The target is a DUF3108 domain-containing protein from Hymenobacter.

Target sequence: MNRFLTFALPRPALLLGGALLALTSCSTTSRISMQVPAQLSAAAPLPVTGKQGFRHSYQFGEFATAQVKQGWFSTAAWSWGNAAGGWLPAPVWFDQTRARQKSSFTMQPVGGTAWEAQCAFFAHSDDLRLSPTPNSNVGVTLFSEELYSSIIKAPNQPTWQLILESKNQLGDRPQFARGTLSNGDSVLQVRPIAQLLRRDGRPMTLPFGVPVGYEFARPDGSVVAAVELMGRGRVWVAPTLTPAVKGPVAAALTAMLIHQQRM

Starting nanobody, numbered sequentially along the chain like the target: QVQLVESGGGLVQAGGSLRLSCAASGSTFKPFAPGWYRQAPGKERELVAAIIQPRRFTYYADSVKGRFTISRDNAKNTVYLQMNSLKPEDTAVYYCAAWFADEQWLYWGQGTQVTVSS

Backbone model:
């Protein structure tokens, strides 16, 4: 099984004492793409575009954003430590990191209802570090949490909320963000997609099953939308979605694209 | 055009130690899922250790737990693999790999040979 490997690597196994120029002759990269959910394979992908001299819009298919605002990404970090000769047999530091960001945008399909989104990101991490140097440390994460929320509104429409959350603690396998998009009556599960395809079509994943995109599914398991968060991004939307659902879904997909580096 | 440059391999006696380094160049600041892989002759390439940003979670293959330590230095954009208590079965070509969020490429270093003599 060749998840991250090709057995037929043509390059030398050893480059002892070689000049850096030998590295340029042995380019080794693997093109990868998200595996699209089977229920959406017949839908044409909608490439994400939106740079128009300024990075203030996102467009895919019939949808375009306006008034994209990203607040400052705020981080705070505290370290408490026991320098050499403290209570413990070896120096230990406790690091606490918090991050937050707010953003907002308007998402409107051509000729349709404008949906406004107010988004908030929060992250928290508690770490035990065994080195005085944070940039060269060895340590373990005791607890981490990420929360992403978007409130999506339009006139005379129910309010929708996107909620994505992950919590991790020492001893667990890494858990990645997942959650729901709902308005109280309708619910879509928002689930990570970790399956990738190599250029040759063989499946693979990144370590730990790190997600490269997300799918939106009804409670019966049918998938109605997906987003690839790699590169510029791509979007899939089932043609069976009504405009009343498609708008909030498009807004949720956009919120995730705006925050892709945090997922 | 990202390049991963590996160093630190070599020949070592069983029980010895080596430290592998992987420096990333080409301007991305934070590889999302950097990791070390190895391939022994006649075997498939396997994941040895990895770090997930931003939570500093680490993964180790069962065969190396307690002996190997992965770490990173964000200021130098470098990932390390400290290998202690080396065994002959650790003999392999070790590869650094990383995915960068703004690209659709998984990058691999050229590999560095680690040979552990009995």

Every structure and binding effect described here is computed, and none has been measured.

## Candidate 1: Leu106Gly

Leu106, in the nanobody's CDR3, makes a backbone hydrogen bond with the target's Ser30 and packs against its Ile32 and Met204. Our calculations indicate that Leu106Gly strongly disfavors complex formation, and the model cannot place the variant reliably. Glycine removes the hydrophobic side chain and loosens the backbone, which may undermine both the packing and the pairing with the target strand.

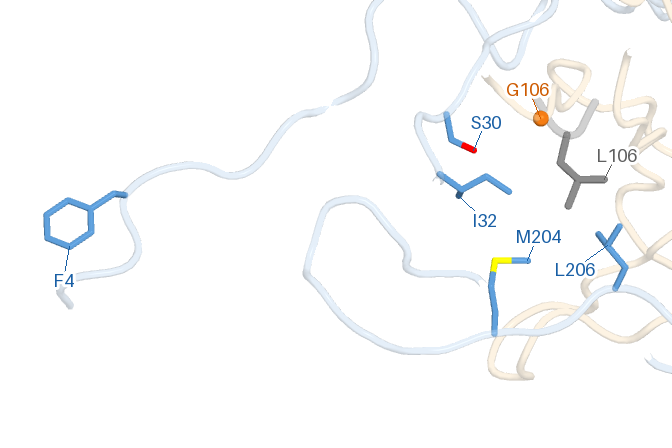
Leu106Gly near the target's Ser30, Ile32 and Met204, with the old side chain gray, the new one orange and target residues blue. The close-ups each come from a single predicted structure, whose polar contacts are dashed; the text follows the consensus of the predictions, so the two can differ.

## Candidate 2: Asp102Glu/Tyr107Phe

Also in CDR3, Asp102 grazes the target's Gly231, and Tyr107 rests on its Thr29. The prediction places Asp102Glu/Tyr107Phe below the parent sequence, the best design so far. Both changes are conservative, one lengthening an acid and the other removing a hydroxyl. With no dependable structure, the cause stays open.

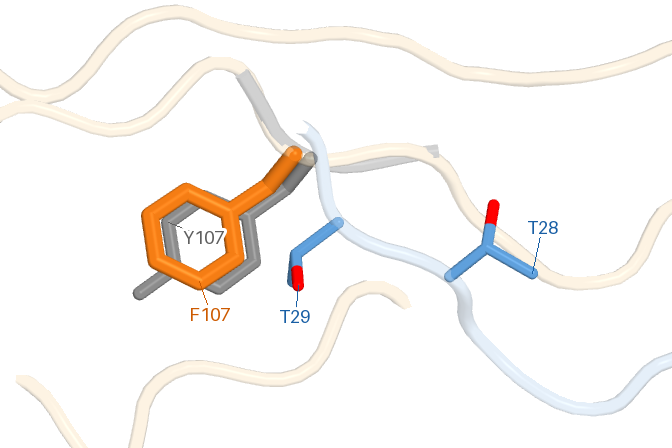
Tyr107Phe beside the target's Thr28 and Thr29.

## Candidate 3: Ala50Phe/Arg56Lys

In CDR2, Ala50 sits against the target's Pro207 and Phe208. Arg56 forms a salt bridge with the target's Asp95, close to the like charge of its Arg129. Relative to the parent sequence, Ala50Phe/Arg56Lys is predicted to bind far worse, and its placement is uncertain. A phenyl ring may not fit where a methyl group did, or lysine may replace arginine's broad charged tip poorly.

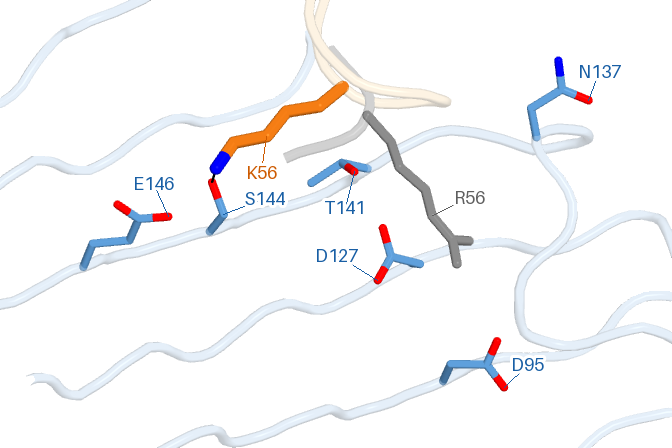
Arg56Lys with the target's Asp95, Asp127 and Thr141.

## Candidate 4: Arg55Lys

Arg55, in CDR2, forms a salt bridge with the target's Glu146, touches its Ser144 and hydrogen-bonds through the backbone to its Thr141. According to the model, Arg55Lys likely has little effect on binding, so the parent sequence stays. Lysine keeps the backbone bond and trades the salt bridge for a hydrogen bond to the target's Ser166. That particular ion pair seems replaceable.

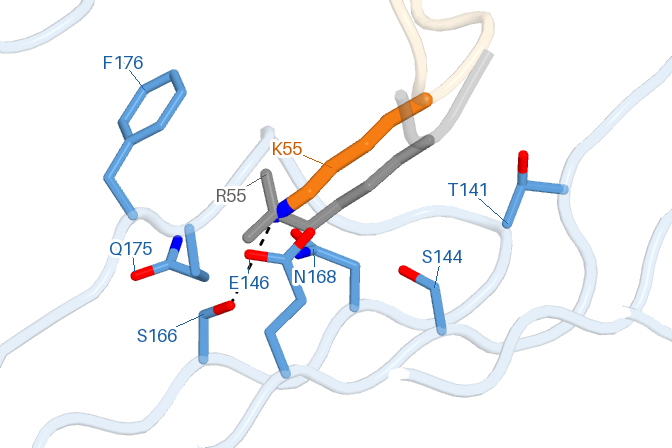
Arg55Lys among the target's Thr141, Ser144, Glu146 and Ser166.

## Candidate 5: Phe32Leu/Asp102Glu/Leu106Phe

Phe32, in CDR1, packs against the target's Val210 and Met263. Asp102 skims the target's Gly231, while Leu106 bonds to its Ser30 and contacts its Ile32 and Met204. Predicted affinity for Phe32Leu/Asp102Glu/Leu106Phe declines from the parent sequence, and no trustworthy arrangement emerges. Shrinking one hydrophobic side chain and enlarging another could spoil the fit. Asp102Glu has also now appeared in two setbacks, though never alone.

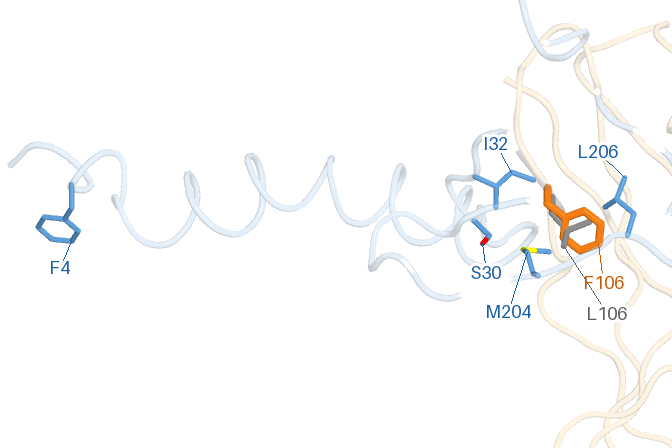
Leu106Phe near the target's Ser30, Ile32, Met204 and Leu206.

## Candidate 6: Arg55Leu/Phe57Ile

Arg55 engages the target's Thr141, Ser144 and Glu146, and nearby Phe57 lies against its Thr141 and Asn168. In silico, Arg55Leu/Phe57Ile should lower affinity sharply. The model settles on no clear complex. Unlike lysine, leucine offers this polar patch neither a charge nor a side-chain hydrogen bond, and isoleucine lacks the flat face of Phe57. Either loss could be responsible.

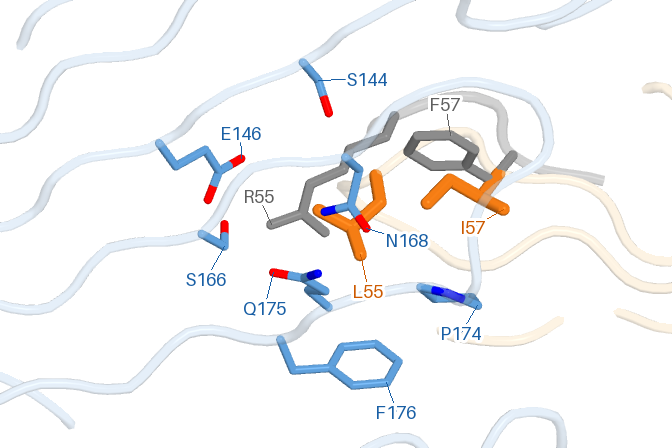
Arg55Leu/Phe57Ile with the target's Ser144, Glu146, Asn168 and Pro174.

## Candidate 7: Ala50Lys/Tyr59Ile

Both CDR2 residues touch the target's Phe208, and Ala50 also meets its Pro207. Our calculations indicate that Ala50Lys/Tyr59Ile heavily disfavors complex formation, leaving the binding geometry unresolved. Lysine would push a long, charged side chain against a nonpolar loop. Both candidates that enlarge Ala50 fare badly, which suggests limited room, although each carries a second change.

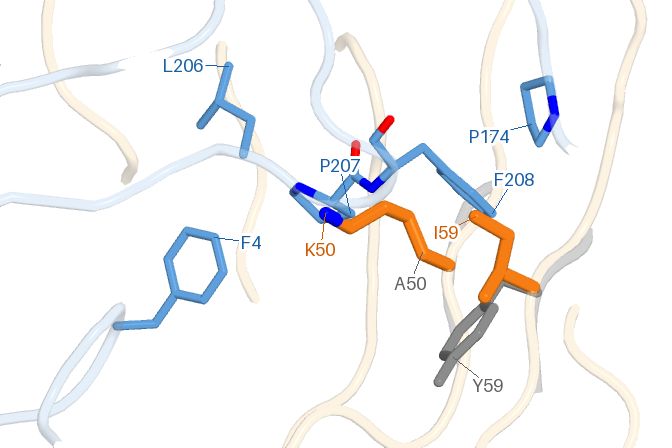
Ala50Lys/Tyr59Ile laid onto the parent's pose, near the target's Pro207 and Phe208.

## Candidate 8: Ile51Thr

Ile51, in CDR2, makes only glancing contact with the target's Phe208. The prediction places Ile51Thr above the parent sequence, and it becomes the new parent. Threonine is just as peripheral, but Phe57 gains contact with the target's Pro174 while Ala50 eases off its Phe208. Those shifts also occur with the neutral Arg55Lys, so the contacts do not explain the gain.

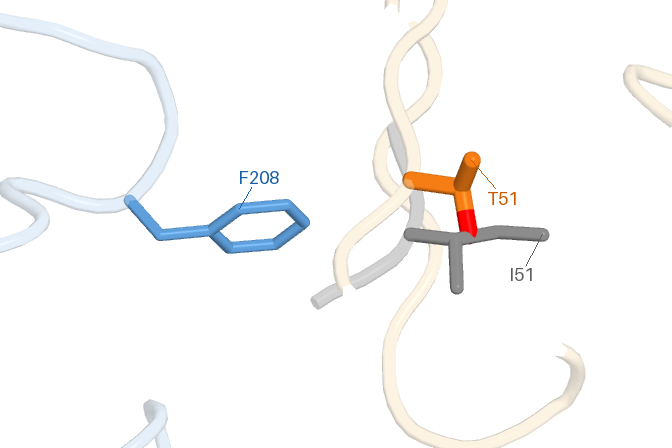
Ile51Thr beside the target's Phe208.

## Candidate 9: Thr58Glu

Thr58 is another CDR2 residue that only brushes the target's Phe208. Relative to the parent sequence, Thr58Glu is expected to bind worse, and it is dropped. Glutamate lightly touches the target's Asn137 and Phe208, and Ala50 regains its packing on that ring. The new charge finds no salt-bridge partner, so it may lose some solvation without compensation.

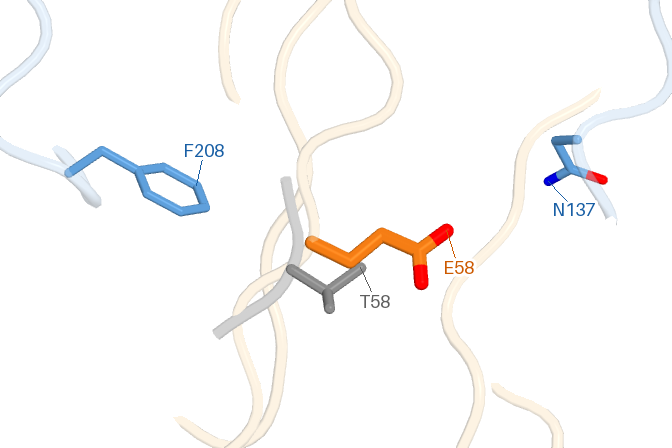
Thr58Glu with the target's Asn137 and Phe208.

## Candidate 10: Trp105Tyr

Trp105, in CDR3, lies across the target strand at Thr29, Ser30 and Arg31. According to the model, Trp105Tyr likely enhances binding, and it joins the parent sequence. Tyrosine still covers the target's Thr29 and Arg31. Elsewhere, Ala50 packs on the target's Phe208 and Arg56 reaches its Val140. A smaller ring may suit this polar surface and let the whole nanobody settle better.

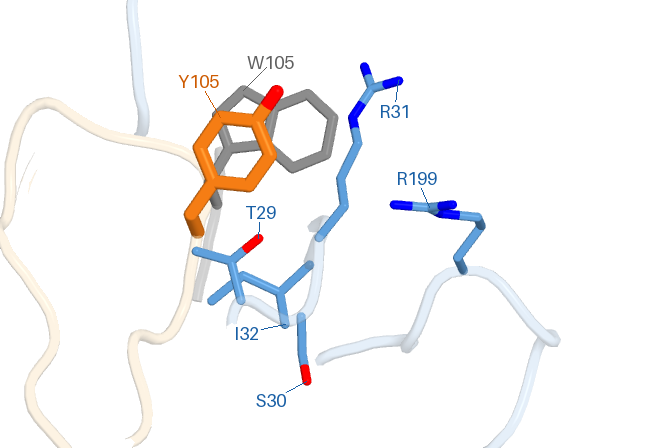
Trp105Tyr over the target's Thr29, Ser30 and Arg31.

## Candidate 11: Ala33Ile/Gln104Asp/Leu106Ile

Ala33, in CDR1, scarcely reaches the target's Pro207 and Val210. Gln104 pairs backbones with the target's Ile32, hydrogen-bonds to its Glu228 and touches its Met230. In the current parent, Leu106 holds only its backbone bond to the target's Ser30. Predicted affinity for Ala33Ile/Gln104Asp/Leu106Ile improves on the parent sequence, and all three changes carry forward.

Ile33 now packs against the target's Leu206, Pro207 and Val210, and Ile106 against its Ile32, Met204 and Leu206. Asp104 forms a salt bridge with the target's Arg31. The existing backbone bonds survive, and Ala101 and Asp102 add others to the target's Gln260 and Gly231. Meanwhile, Arg56 loses a salt bridge to the target's Asp127, and Trp99 loses contact with its Met230. Fuller hydrophobic packing and a matched charge plausibly outweigh those losses, but no single change can take the credit.

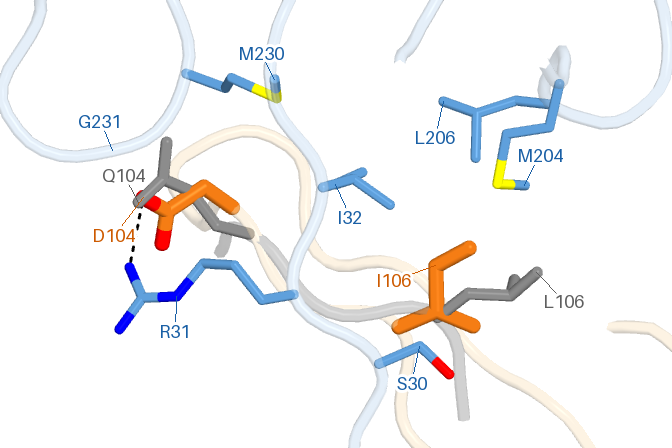
Gln104Asp/Leu106Ile with the target's Arg31, Ile32, Met204 and Leu206.

## Candidate 12: Phe29Arg/Tyr59Gln

Phe29, in CDR1, has no lasting contact with the target, while Tyr59 leans on the target's Phe208. In silico, Phe29Arg/Tyr59Gln should raise affinity, and the pair enters the parent sequence. Gln59 packs against the target's Pro207 and Phe208 and hydrogen-bonds to the latter's backbone. Arg56 also recovers its salt bridge with the target's Asp127. Glutamine's ability to both pack and bond is a plausible explanation. Arg29 stays clear of the target, though it could contribute indirectly.

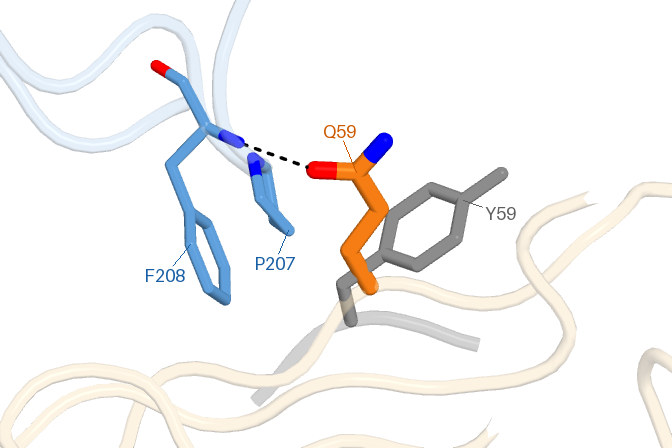
Tyr59Gln against the target's Pro207 and Phe208.

## Candidate 13: Tyr105Gln

Tyr105 covers the target's Thr29 and Arg31, and by now also hydrogen-bonds to that arginine. Our calculations indicate that Tyr105Gln is roughly neutral toward complex formation, so tyrosine stays. Glutamine gives up the target's Arg31 but packs on and hydrogen-bonds to its Thr29. An aromatic ring appears optional here when a polar side chain can engage the strand.

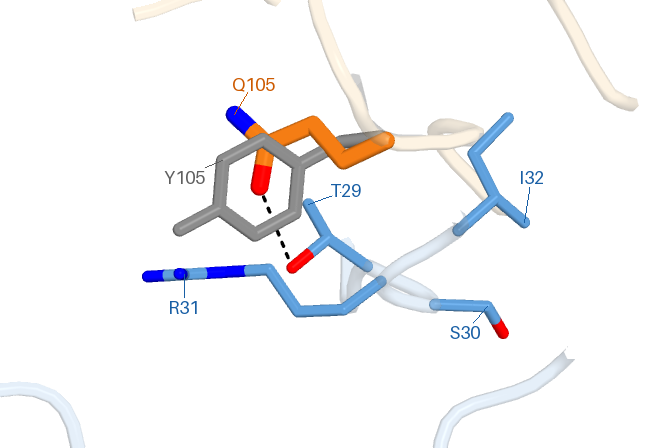
Tyr105Gln beside the target's Thr29 and Arg31.

## Candidate 14: Thr51Ser/Tyr107Phe

Thr51 lies at the fringe of the target's Phe208, and Tyr107 rests on its Thr29. The prediction places Thr51Ser/Tyr107Phe about level with the parent sequence, which is retained. Ser51 hydrogen-bonds to the target's Asn137, and Phe107 keeps the ring contact. The tyrosine hydroxyl looks dispensable. That casts more suspicion on Asp102Glu in candidate 2, although the surrounding sequence has since changed.

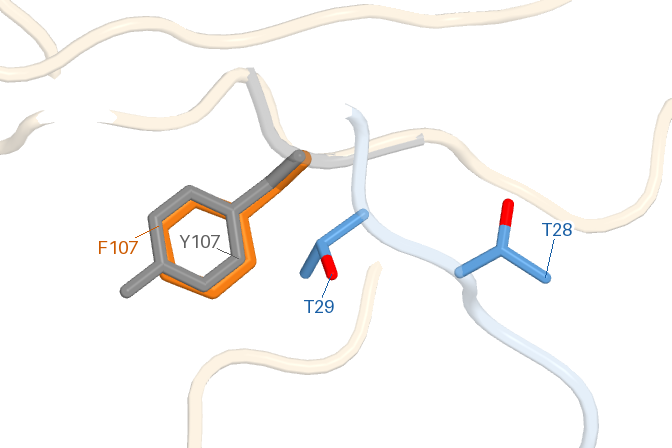
Tyr107Phe next to the target's Thr28 and Thr29.

## Candidate 15: Asp104Gly/Ile106Val/Tyr107Phe

Asp104 forms a salt bridge with the target's Arg31 and touches its Met230 and Gly231. Ile106 packs on the target's Ile32, Met204 and Leu206, and Tyr107 on its Thr29. Relative to the parent sequence, Asp104Gly/Ile106Val/Tyr107Phe is predicted to bind worse, and it is set aside.

The nanobody shifts, bringing Ile33 against the target's Phe208. The backbone bonds at 104 and 106 persist, but Gly104 loses the salt bridge and packing, and Val106 packs only on the target's Ile32. Since Phe107 keeps its contact and was tolerated in candidate 14, the two trimmed side chains are the likelier cause.

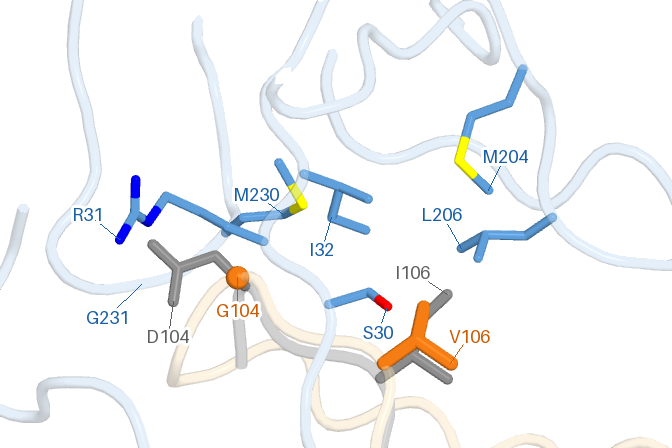
Asp104Gly/Ile106Val with the target's Arg31, Ile32, Met204 and Leu206.

## What the predictions favor

The best design is candidate 12, carrying Phe29Arg/Ala33Ile/Ile51Thr/Tyr59Gln/Gln104Asp/Trp105Tyr/Leu106Ile. It is predicted to bind far better than the starting nanobody, with a confidently modelled interface.

Final sequence: QVQLVESGGGLVQAGGSLRLSCAASGSTRKPFIPGWYRQAPGKERELVAATIQPRRFTQYADSVKGRFTISRDNAKNTVYLQMNSLKPEDTAVYYCAAWFADEDYIYWGQGTQVTVSS

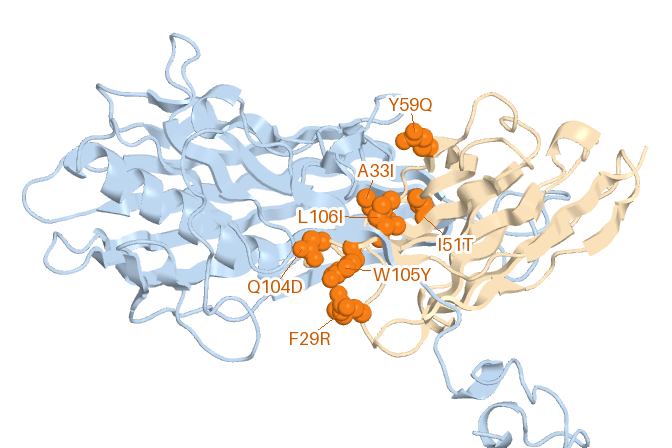
The final complex, with the target pale blue, the nanobody pale orange and side chains that differ from the start as orange spheres.

The predictions favor a binder that pairs its backbone with the target strand from Thr28 to Ile32, using nanobody positions 104, 106 and 108. Along that stretch, they favor an acid at 104 facing the target's Arg31, tyrosine or glutamine at 105, isoleucine at 106 and an aromatic ring at 107.

The target's hydrophobic stretch from Met204 to Val212 is the other main anchor. In the best model, the nanobody covers it with Phe32, Ile33, Ile52, Trp99 and Ile106, keeps a small Ala50 against it, and uses Gln59 to bond with its backbone. Nearby, the favored CDR2 keeps the Phe57 ring and offers positive charges at 55 and 56 to the target's Glu146 and Asp127, with lysine acceptable at 55.

The clearest things to avoid are glycine at 106 and glutamate at 58. On weaker evidence from combined changes, the predictions also disfavor bulk at 50, aliphatic replacements at 55 and 57, glutamate at 102, and trimming the side chains at 104 and 106 together.